The starting design was a nanobody modelled against an archaeal ferritin-like diiron domain-containing protein. All structures here were computed, and each verdict on whether a mutation improved, harmed or maintained binding came from calculation, with nothing measured.

Target sequence: MTNNNIIEKMNLALGWELRAINMYAHYSANVKGIHRLQLSPMFNTEMTESIEHADIVRKGIVQLGGIPVTERNVHQIIHTTNYKDMLNYSLETEAKAAEVYGELLEIIERSDEQDLYDSIEQIYLAELRSIEEIRLLVDD

Starting nanobody sequence: QVQLQESGGGLVQAGGSLRLSCAASGNISSLGAMGWYRQAPGKEREFVAAISSSGNTEYADSVKGRFTISRDNAKNTVYLQMNSLKPEDTAVYYCASLRKWYWGQGTQVTVSS

Modelled complex:
């Protein structure tokens, strides 16, 4: 196992976290009407969690001798003011992040990086929780 | 491949407690993070609680403070302590391996008012 493979996958995860930060900030600002009262704070909470996850991943990359990406990934953030669209796009983003973290855990498991494994596993579980909470909001 | 077997379900009155167990067997070196999900009739399976391989926990908001997930790695068993049970906790409870998504057969929990 080389740190380069782990660093590459961690940077993929970081790219998704940076995108999630921008997406949640955007939806928090754009949600309107009666749903704004409940959803704007929820999007801000998800943004804050993504900032925390990005920080953990970024620091882990540096500890492995890598260079963290400074740009979010290229996947387009879709503008909308429709709150159900916002929730569905949020669910897609969280699901993709969980997929990346799950793959990353497979790679780290084959290394001696137990502290990193534990940190990434904790993020993975938080992503699974977020997916389920957002899914409940999508279903009305 | 891993087999998961839940036990400890049953009928309990509201405000009561139950402890669910999930015993793992087979190629257990691949377990890692474990969790509990539940499915009420006519609803989709929903997350309840998760525990990392190192013991860190996550809970659904609806059960936080009432339920406690734990594990005994020596026995390859995961537990769900359910306190202050409510009728809305009535469901089939499933144990899962969260990396490979092995599922148990489920155990029924019924909370009567």
């Amino acid at each position: 196992m080389t740190n380069n493979n782990i660093i590459e996958k961690m940077n993929l995860a970081l790219g998704w976290e940076l995108r999630a930060i921008n997406m949640y900030a955007h939806y928090s600002a754009n949600v309107k009407g009666i749903h704004r009262l409940q959803l704007s704070p929820m999007f801000n909470t998800e943004m804050t969690e993504s900032i925390e996850h990005a920080d953990i991943v970024r620091k882990g990359i540096v500890q492995l001798g890598g260079i963290p990406v400074t740009e979010r990934n290229v996947h387009q953030i879709i503008h909308t003011t429709n709150y159900k669209d916002m929730l569905n796009y949020s669910l897609e983003t969280e699901a993709k992040a969980a997929e990346v973290y799950g793959e990353l855990l497979e790679i780290i498991e084959r290394s001696d990086e137990q502290d990193l494994y534990d940190s990434i596993e904790q993020i993975y579980l938080a992503e699974l929780r977020s997916i389920e909470e957002i899914r409940l909001l999508v279903d009305d | 491949q891993v087999q998961l077997q839940e036990s400890g379900g049953g009928l309990v009155q509201a405000g009561g407690s139950l402890r669910l167990s999930c015993a793992a067997s087979g190629n257990i070196s691949s377990l890692g993070a474990m969790g509990w999900y539940r499915q009420a009739p006519g609803k989709e399976r929903e997350f309840v609680a998760a525990i990392s391989s190192s013991g860190n926990t996550e809970y659904a908001d609806s059960v936080k403070g009432r339920f406690t997930i734990s594990r005994d790695n020596a026995k390859n068993t995961v537990y769900l302590q359910m306190n202050s049970l409510k009728p809305e906790d009535t469901a089939v409870y499933y144990c899962a391996s969260l990396r490979k998504w092995y599922w148990g057969q489920g155990t029924q929990v019924t909370v009567s008012s």

Residues are numbered sequentially along each chain, without an antibody numbering scheme. The nanobody lay against a mostly helical surface, where acidic residues surrounded the target's Tyr117, Tyr124, Leu125 and Leu128. Binder Ala33 in CDR1 and Ser53 in CDR2 hydrogen-bonded to target Glu121, while CDR3 reached from target Glu106 and Glu109 across to Leu128. The framework also took part, with Phe47 resting on target Arg129 and Glu132, and Glu44 pairing with target Arg135. Each step was compared with the parent, meaning the best design up to that point.

The first step was R99E, in CDR3. Binder Arg99 formed a salt bridge with target Glu109 and a hydrogen bond with Tyr117. Predicted affinity decreased sharply, and the variant could not be placed reliably on the target. Reversing the charge probably turned attraction into repulsion near target Glu106 and Glu109. The starting design remained the parent.

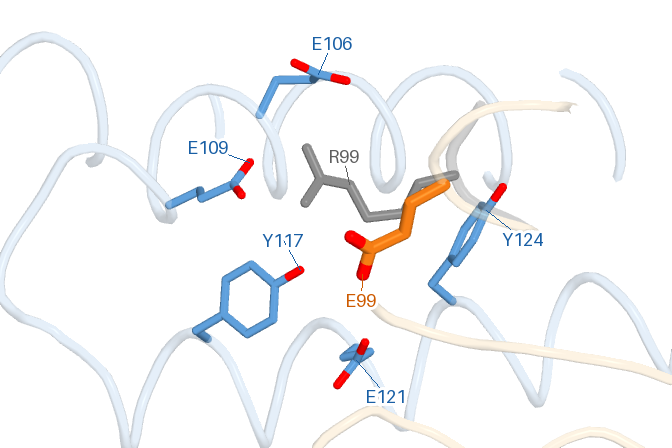
R99E overlaid on the parent's pose near target Glu106, Glu109 and Tyr117, with the old side chain in gray, the new one in orange and target residues in blue. Here and below, any dashes link polar atoms that lie close in one sampled model; some don't hold up in repeat predictions, and the text doesn't count them.

Step 2 made S52D in CDR2, where the binder's serine lay against target Glu121. The mutation was predicted to weaken binding greatly and was dropped. No dependable pose emerged. Aspartate would have brought a carboxylate close to target Glu121 and Asp118, with little room to escape them, so repulsion was a likely cause.

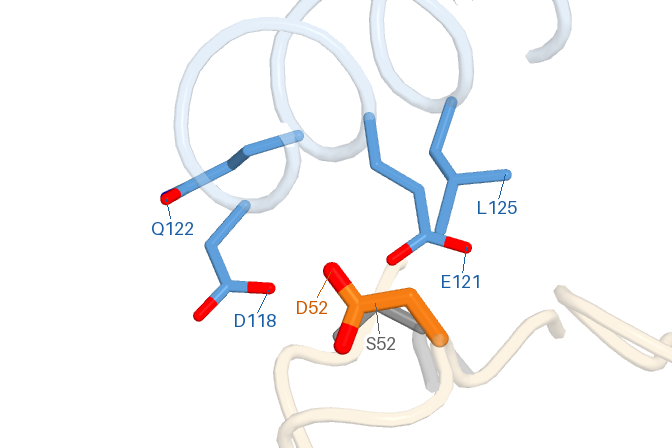
S52D overlaid on the parent's pose, with target Asp118, Glu121, Gln122 and Leu125.

Step 3 tried S53R at the neighboring position. Binder Ser53 hydrogen-bonded to target Glu121 through both its backbone and its hydroxyl. The predicted effect was positive. Arg53 preserved the backbone bond and reached farther, forming a salt bridge with target Asp118, hydrogen-bonding to Gln114 and packing against Tyr117. Arginine probably suited this patch because its long side chain could lie along an aromatic ring while delivering a positive charge to the acid beyond. This variant became the parent.

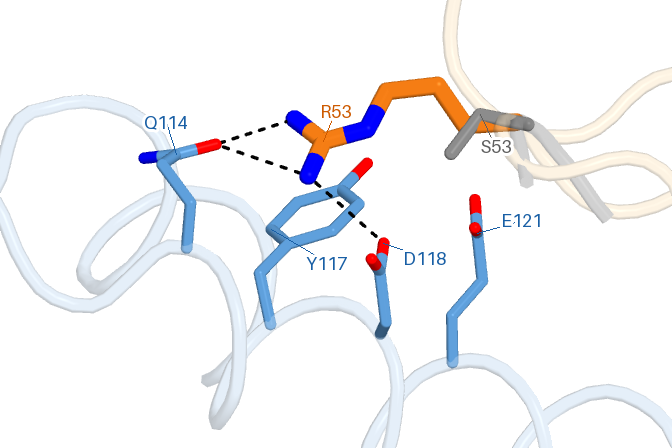
S53R with target Gln114, Tyr117, Asp118 and Glu121.

In step 4, E58W replaced a CDR2 glutamate that contacted target Leu125 and Arg129 and formed a salt bridge with the latter. Predicted affinity was essentially unchanged. Trp58 leaned on the same residues without the ionic pairing. Elsewhere, binder Glu44 lost its salt bridge to target Arg135 and binder Ala50 left Leu125, while an approach between like charges, binder Glu46 and target Glu132, disappeared. Gains and losses may have cancelled, and the parent kept Glu58.

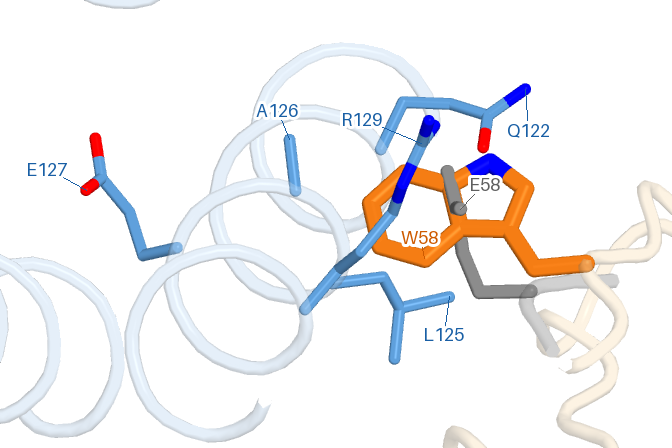
E58W with target Leu125, Ala126 and Arg129 among the surrounding residues.

Step 5 introduced L98F in CDR3. Binder Leu98 rested on target Leu128, and its backbone hydrogen-bonded to Tyr124. The substitution was computed to be strongly unfavorable. Phe98 touched both target Leu125 and Leu128, and binder Glu58 gained contact with Ala126, but the backbone bond to Tyr124 was gone. The larger ring may have shifted the loop out of position, a cost that extra nonpolar contact did not repay. Leu98 stayed.

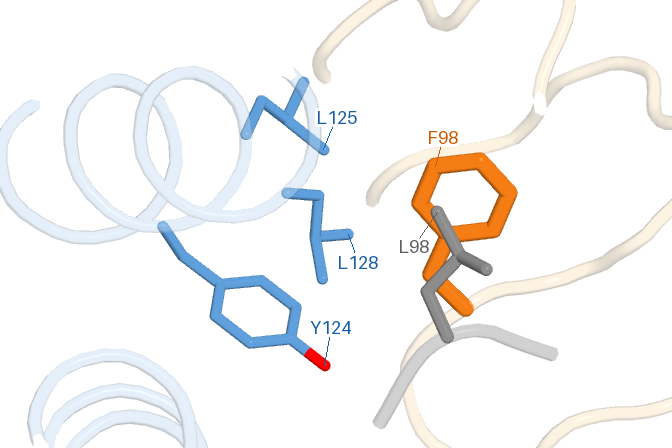
L98F with target Tyr124, Leu125 and Leu128.

Step 6 was S54A, at a CDR2 serine that only grazed target Asp118 and Glu121. This mutation was predicted to strengthen binding. Ala54 settled against Asp118. The serine had made no steady hydrogen bond to the target, so removing its hydroxyl may have allowed a closer fit, although so modest a contact explained little on its own. Ala54 was carried forward alongside Arg53.

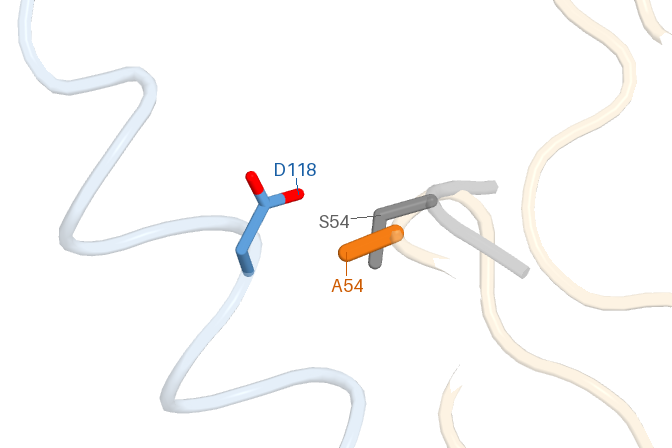
S54A beside target Asp118.

Step 7 combined R53S/E58K. Binder Arg53 engaged target Gln114, Tyr117, Asp118 and Glu121, while binder Glu58 lay over Leu125 and Ala126 and paired with Arg129. The predicted effect was strongly negative, with no trustworthy pose, and the pair was rejected. Returning to serine presumably surrendered the reach of Arg53, and Lys58 would have faced the positive charge of target Arg129. Either could have contributed, and their shares could not be separated.

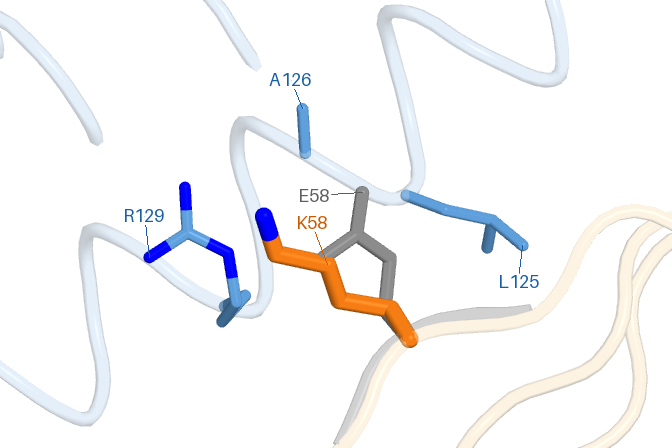
E58K overlaid on the parent's pose, with target Leu125, Ala126 and Arg129.

Step 8 changed the same arginine alone, with R53T, at the position that spanned the target from Gln114 to Glu121. This was expected to hurt binding. Thr53 hydrogen-bonded to Glu121 much as the original serine had, but the contacts with Gln114, Tyr117 and Asp118 vanished, and binder Ala54 also came off Asp118. Threonine was apparently too short to serve the whole patch, and Arg53 was retained.

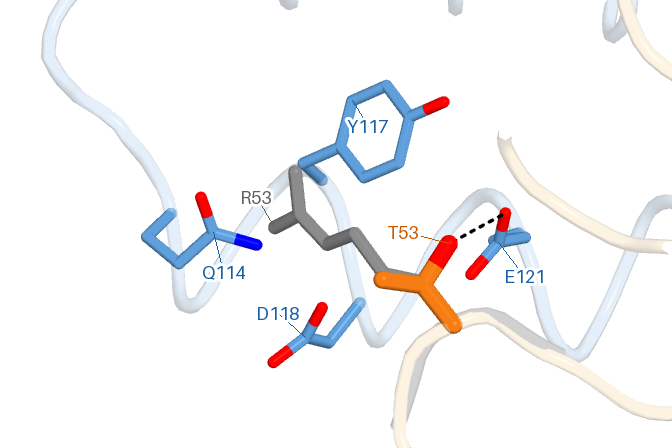
R53T with target Gln114, Tyr117, Asp118 and Glu121.

Step 9 paired A50S/R99I. In CDR2, binder Ala50 touched target Leu125, and in CDR3, Arg99 held its salt bridge to target Glu109. Predicted affinity increased. Ser50 made no consistent contact, whereas Ile99 packed against target Leu105 and Tyr124, and binder Trp101 gained a hydrogen bond to Tyr124. In CDR2, Ser52, Ala54 and Asn56 loosened their contacts with target Glu121, Asp118 and Gln122, respectively.

An exposed salt bridge competes with water, so trading it for nonpolar packing was a plausible source of the gain. This also suggested that the trouble with Glu99 had been the added negative charge more than the missing arginine. Neither mutation was tested alone, however, and both entered the new parent.

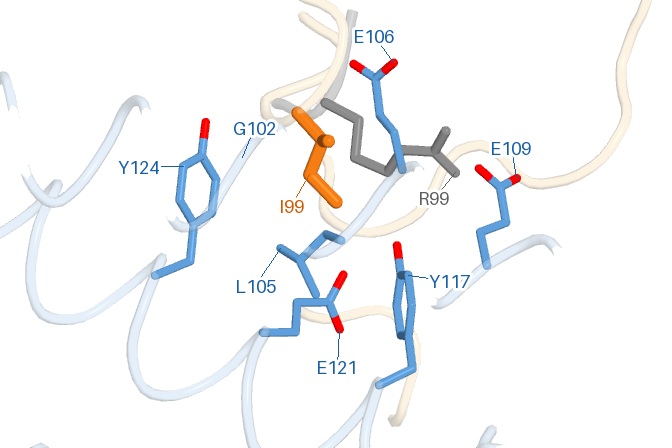
R99I with target Leu105, Glu109 and Tyr124 among the surrounding residues.

Step 10 applied I99K/W101Y to CDR3. Binder Ile99 sat against target Leu105 and Tyr124, and binder Trp101 hydrogen-bonded to Tyr124 while covering Leu128. Together the mutations were predicted to weaken binding severely. Lys99 restored a salt bridge to target Glu109 and binder Leu98 gained contact with Leu125, but the isoleucine's packing was lost and Tyr101 had no stable partner. The likely cost was the loosened grip around Tyr124, though it could not be assigned to one mutation. The parent stood.

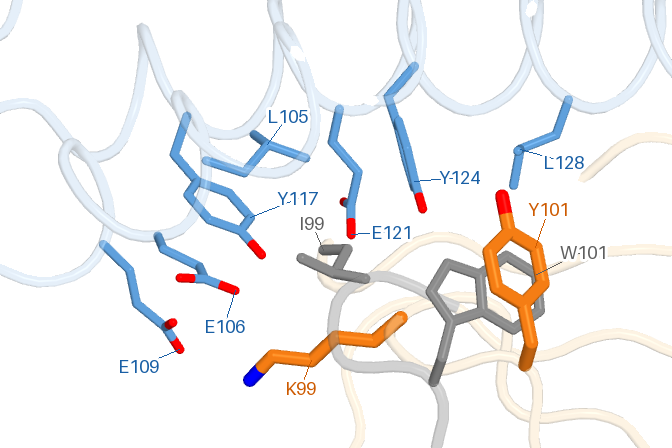
I99K/W101Y with target Leu105, Glu109, Tyr124 and Leu128 among the residues drawn.

Step 11 made A33L/R53K. Binder Ala33 fitted against target Glu121 and Leu125, with a backbone hydrogen bond to Glu121. Binder Arg53 kept its usual partners and by now also bonded to the backbone of target Gln114. The combination was computed to be highly unfavorable, gave no reliable pose and was discarded. Leucine may have crowded a space suited to a methyl group, and lysine, despite its charge, cannot reproduce arginine's broad array of hydrogen-bond donors. Neither explanation was tested separately.

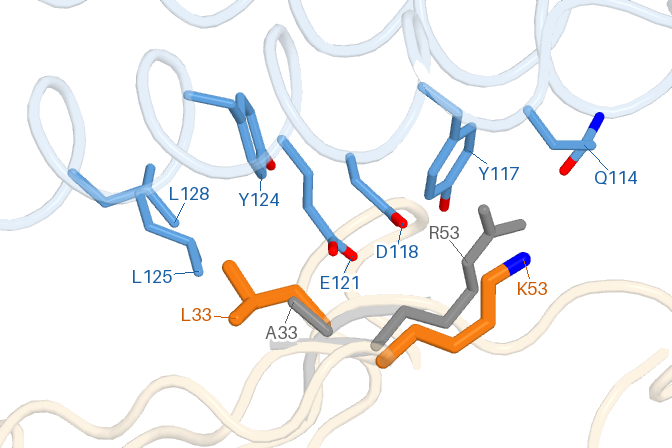
A33L/R53K overlaid on the parent's pose, with target Gln114, Asp118, Glu121 and Leu125 among the residues drawn.

In step 12, N56S shortened a CDR2 residue that now only brushed target Gln122. The predicted effect was neutral. Ser56 made similarly faint contact, suggesting that little depended on this side chain. The parent kept Asn56.

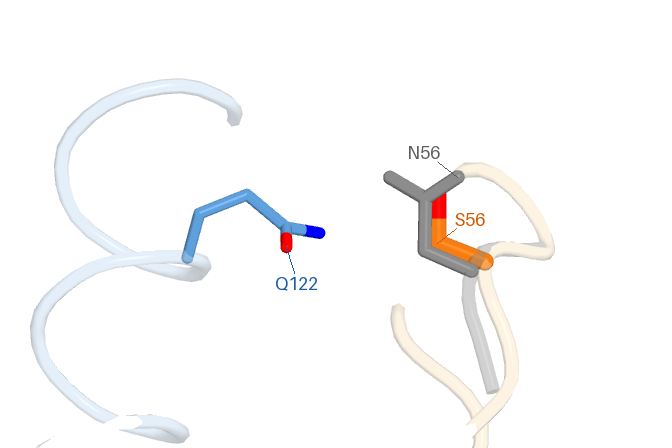
N56S beside target Gln122.

Step 13 tried S52F, where the binder's serine had only slight contact with target Glu121 and Leu125. Predicted affinity fell steeply. Phe52 pressed against Glu121, Gln122 and Leu125, and binder Leu98 gained contact with Leu125, but binder Ala33 lost its packing on Glu121. The ring may have wedged the neighboring loop away from the helix. Taken with S52D, this suggested a position suited to a small, uncharged residue, and Ser52 remained.

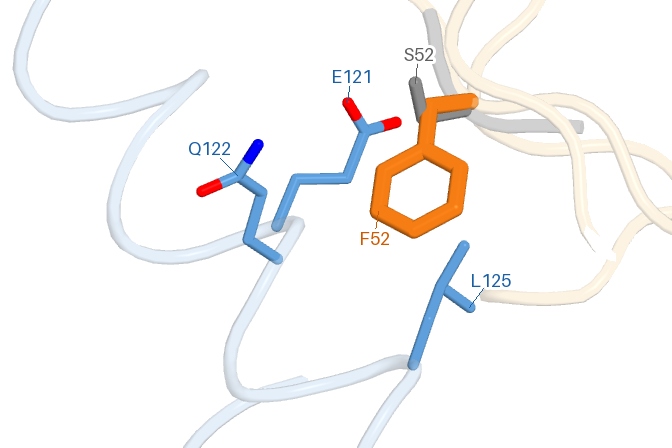
S52F with target Glu121, Gln122 and Leu125.

Step 14 revisited the asparagine at the fringe of target Gln122 with N56T. The mutation was expected neither to help nor to hurt appreciably. Thr56 did pack against Gln122, but this contact seemed to be worth little. With both serine and threonine tolerated and neither offering a gain, the parent was left as it was.

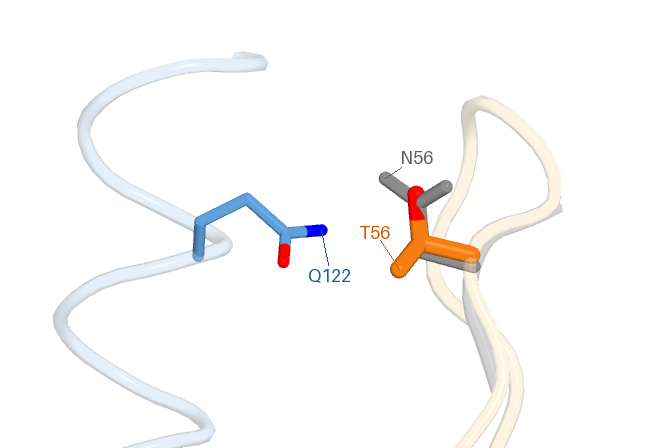
N56T beside target Gln122.

Step 15 was R53W, replacing the binder arginine that bonded to target Gln114, lay on Tyr117 and paired with Asp118. It was predicted to weaken binding. Trp53 kept the backbone bond to Glu121 but rested on target Arg110, which also gained a hydrogen bond to the backbone of binder Leu31. These new contacts apparently failed to compensate for those lost, and the mutation was not adopted.

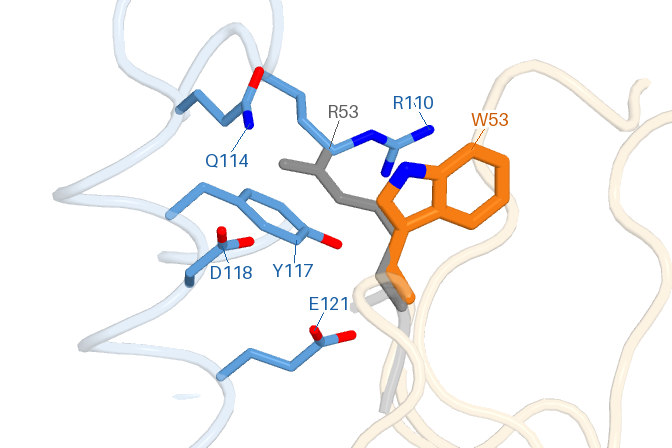
R53W with target Arg110, Gln114, Tyr117, Asp118 and Glu121.

Step 16 exchanged the same arginine, with its network across target Gln114, Tyr117 and Asp118, through R53L. Predicted affinity decreased. Leu53 packed against target Arg110 and Tyr117 and retained the backbone bond to Glu121. Binder Ser52 and Asn56 regained contact with Glu121 and Gln122, while binder Leu98 slipped off Leu128. Since contact with Tyr117 survived, the result suggested that arginine's charged, hydrogen-bonding tip supplied much of its advantage. Arg53 was kept.

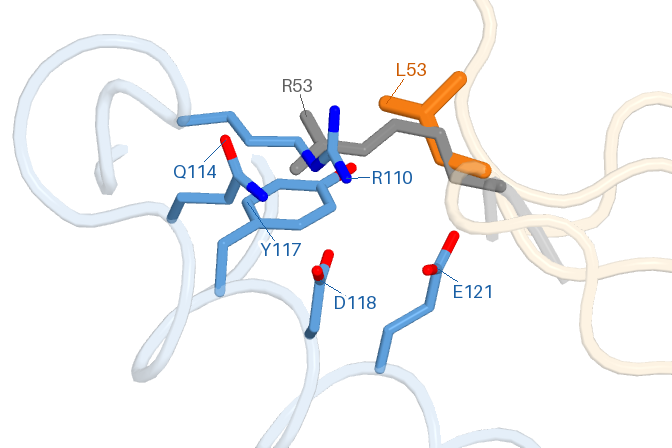
R53L with target Arg110, Gln114, Tyr117, Asp118 and Glu121.

Step 17 combined G32Y/R53F. Binder Gly32 in CDR1 lightly touched target Tyr117 and Glu121, both also partners of Arg53. The pair was expected to hurt binding badly, and no convincing pose was found. Phenylalanine could not supply the polar bonds to Gln114 and Asp118, and tyrosine may have crowded the helix or restricted a backbone that needed glycine's flexibility. The causes remained entangled, and the parent was unchanged.

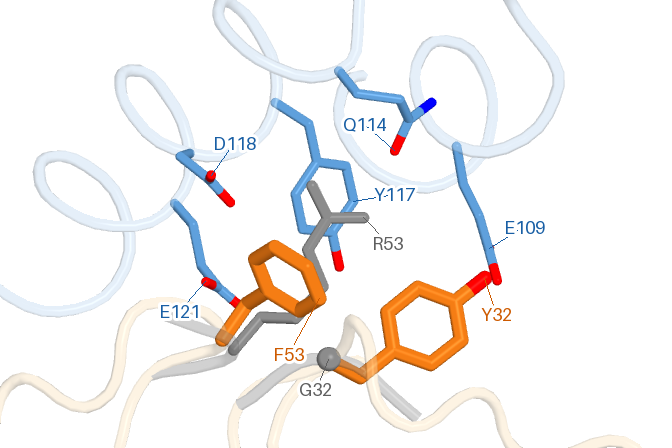
G32Y/R53F overlaid on the parent's pose, with target Glu109, Gln114, Tyr117, Asp118 and Glu121.

The best design overall was the one reached in step 9, carrying A50S/S53R/S54A/R99I. It was predicted to bind far better than the starting design, and its interface was modelled with confidence.

Final nanobody sequence: QVQLQESGGGLVQAGGSLRLSCAASGNISSLGAMGWYRQAPGKEREFVASISRAGNTEYADSVKGRFTISRDNAKNTVYLQMNSLKPEDTAVYYCASLIKWYWGQGTQVTVSS

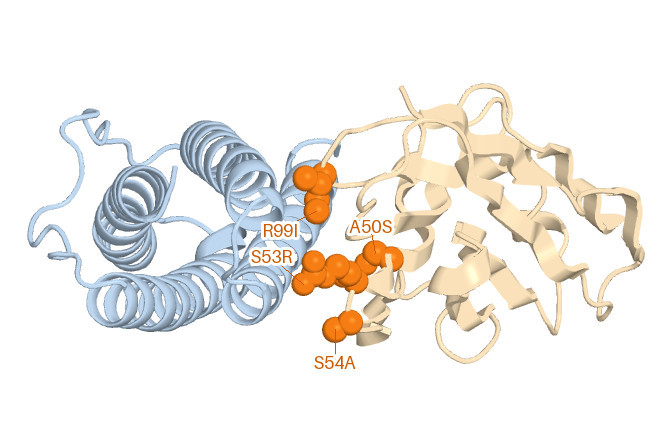
The whole final complex, with the target in pale blue, the binder in pale orange and the side chains that differ from the start as orange spheres.

For this target, the predictions favored a binder that met an acidic patch with positive charge and a neighboring hydrophobic patch with well-fitted nonpolar groups. Arginine at binder position 53 served target Gln114, Tyr117 and Asp118 better than the short polar or nonpolar alternatives, while the backbones of residues 33 and 53 held Glu121. In CDR3, Leu98, Ile99 and Trp101 gathered around target Leu105, Tyr124 and Leu128, although the benefit of Ile99 was seen only together with Ser50. Small residues at binder positions 32, 33, 52 and 54 went with the best predicted fit, with the evidence for 32 and 33 limited to paired mutations. Position 56 accepted small polar alternatives, and position 58 accepted glutamate or tryptophan.

The predictions argued against negative charge at binder positions 52 and 99, against aromatic bulk at 52 and 98, and, less certainly, against positive charge at 58 opposite target Arg129. They also gave no reason to add contact for its own sake, since larger side chains that touched more of the target could displace the interactions already in place.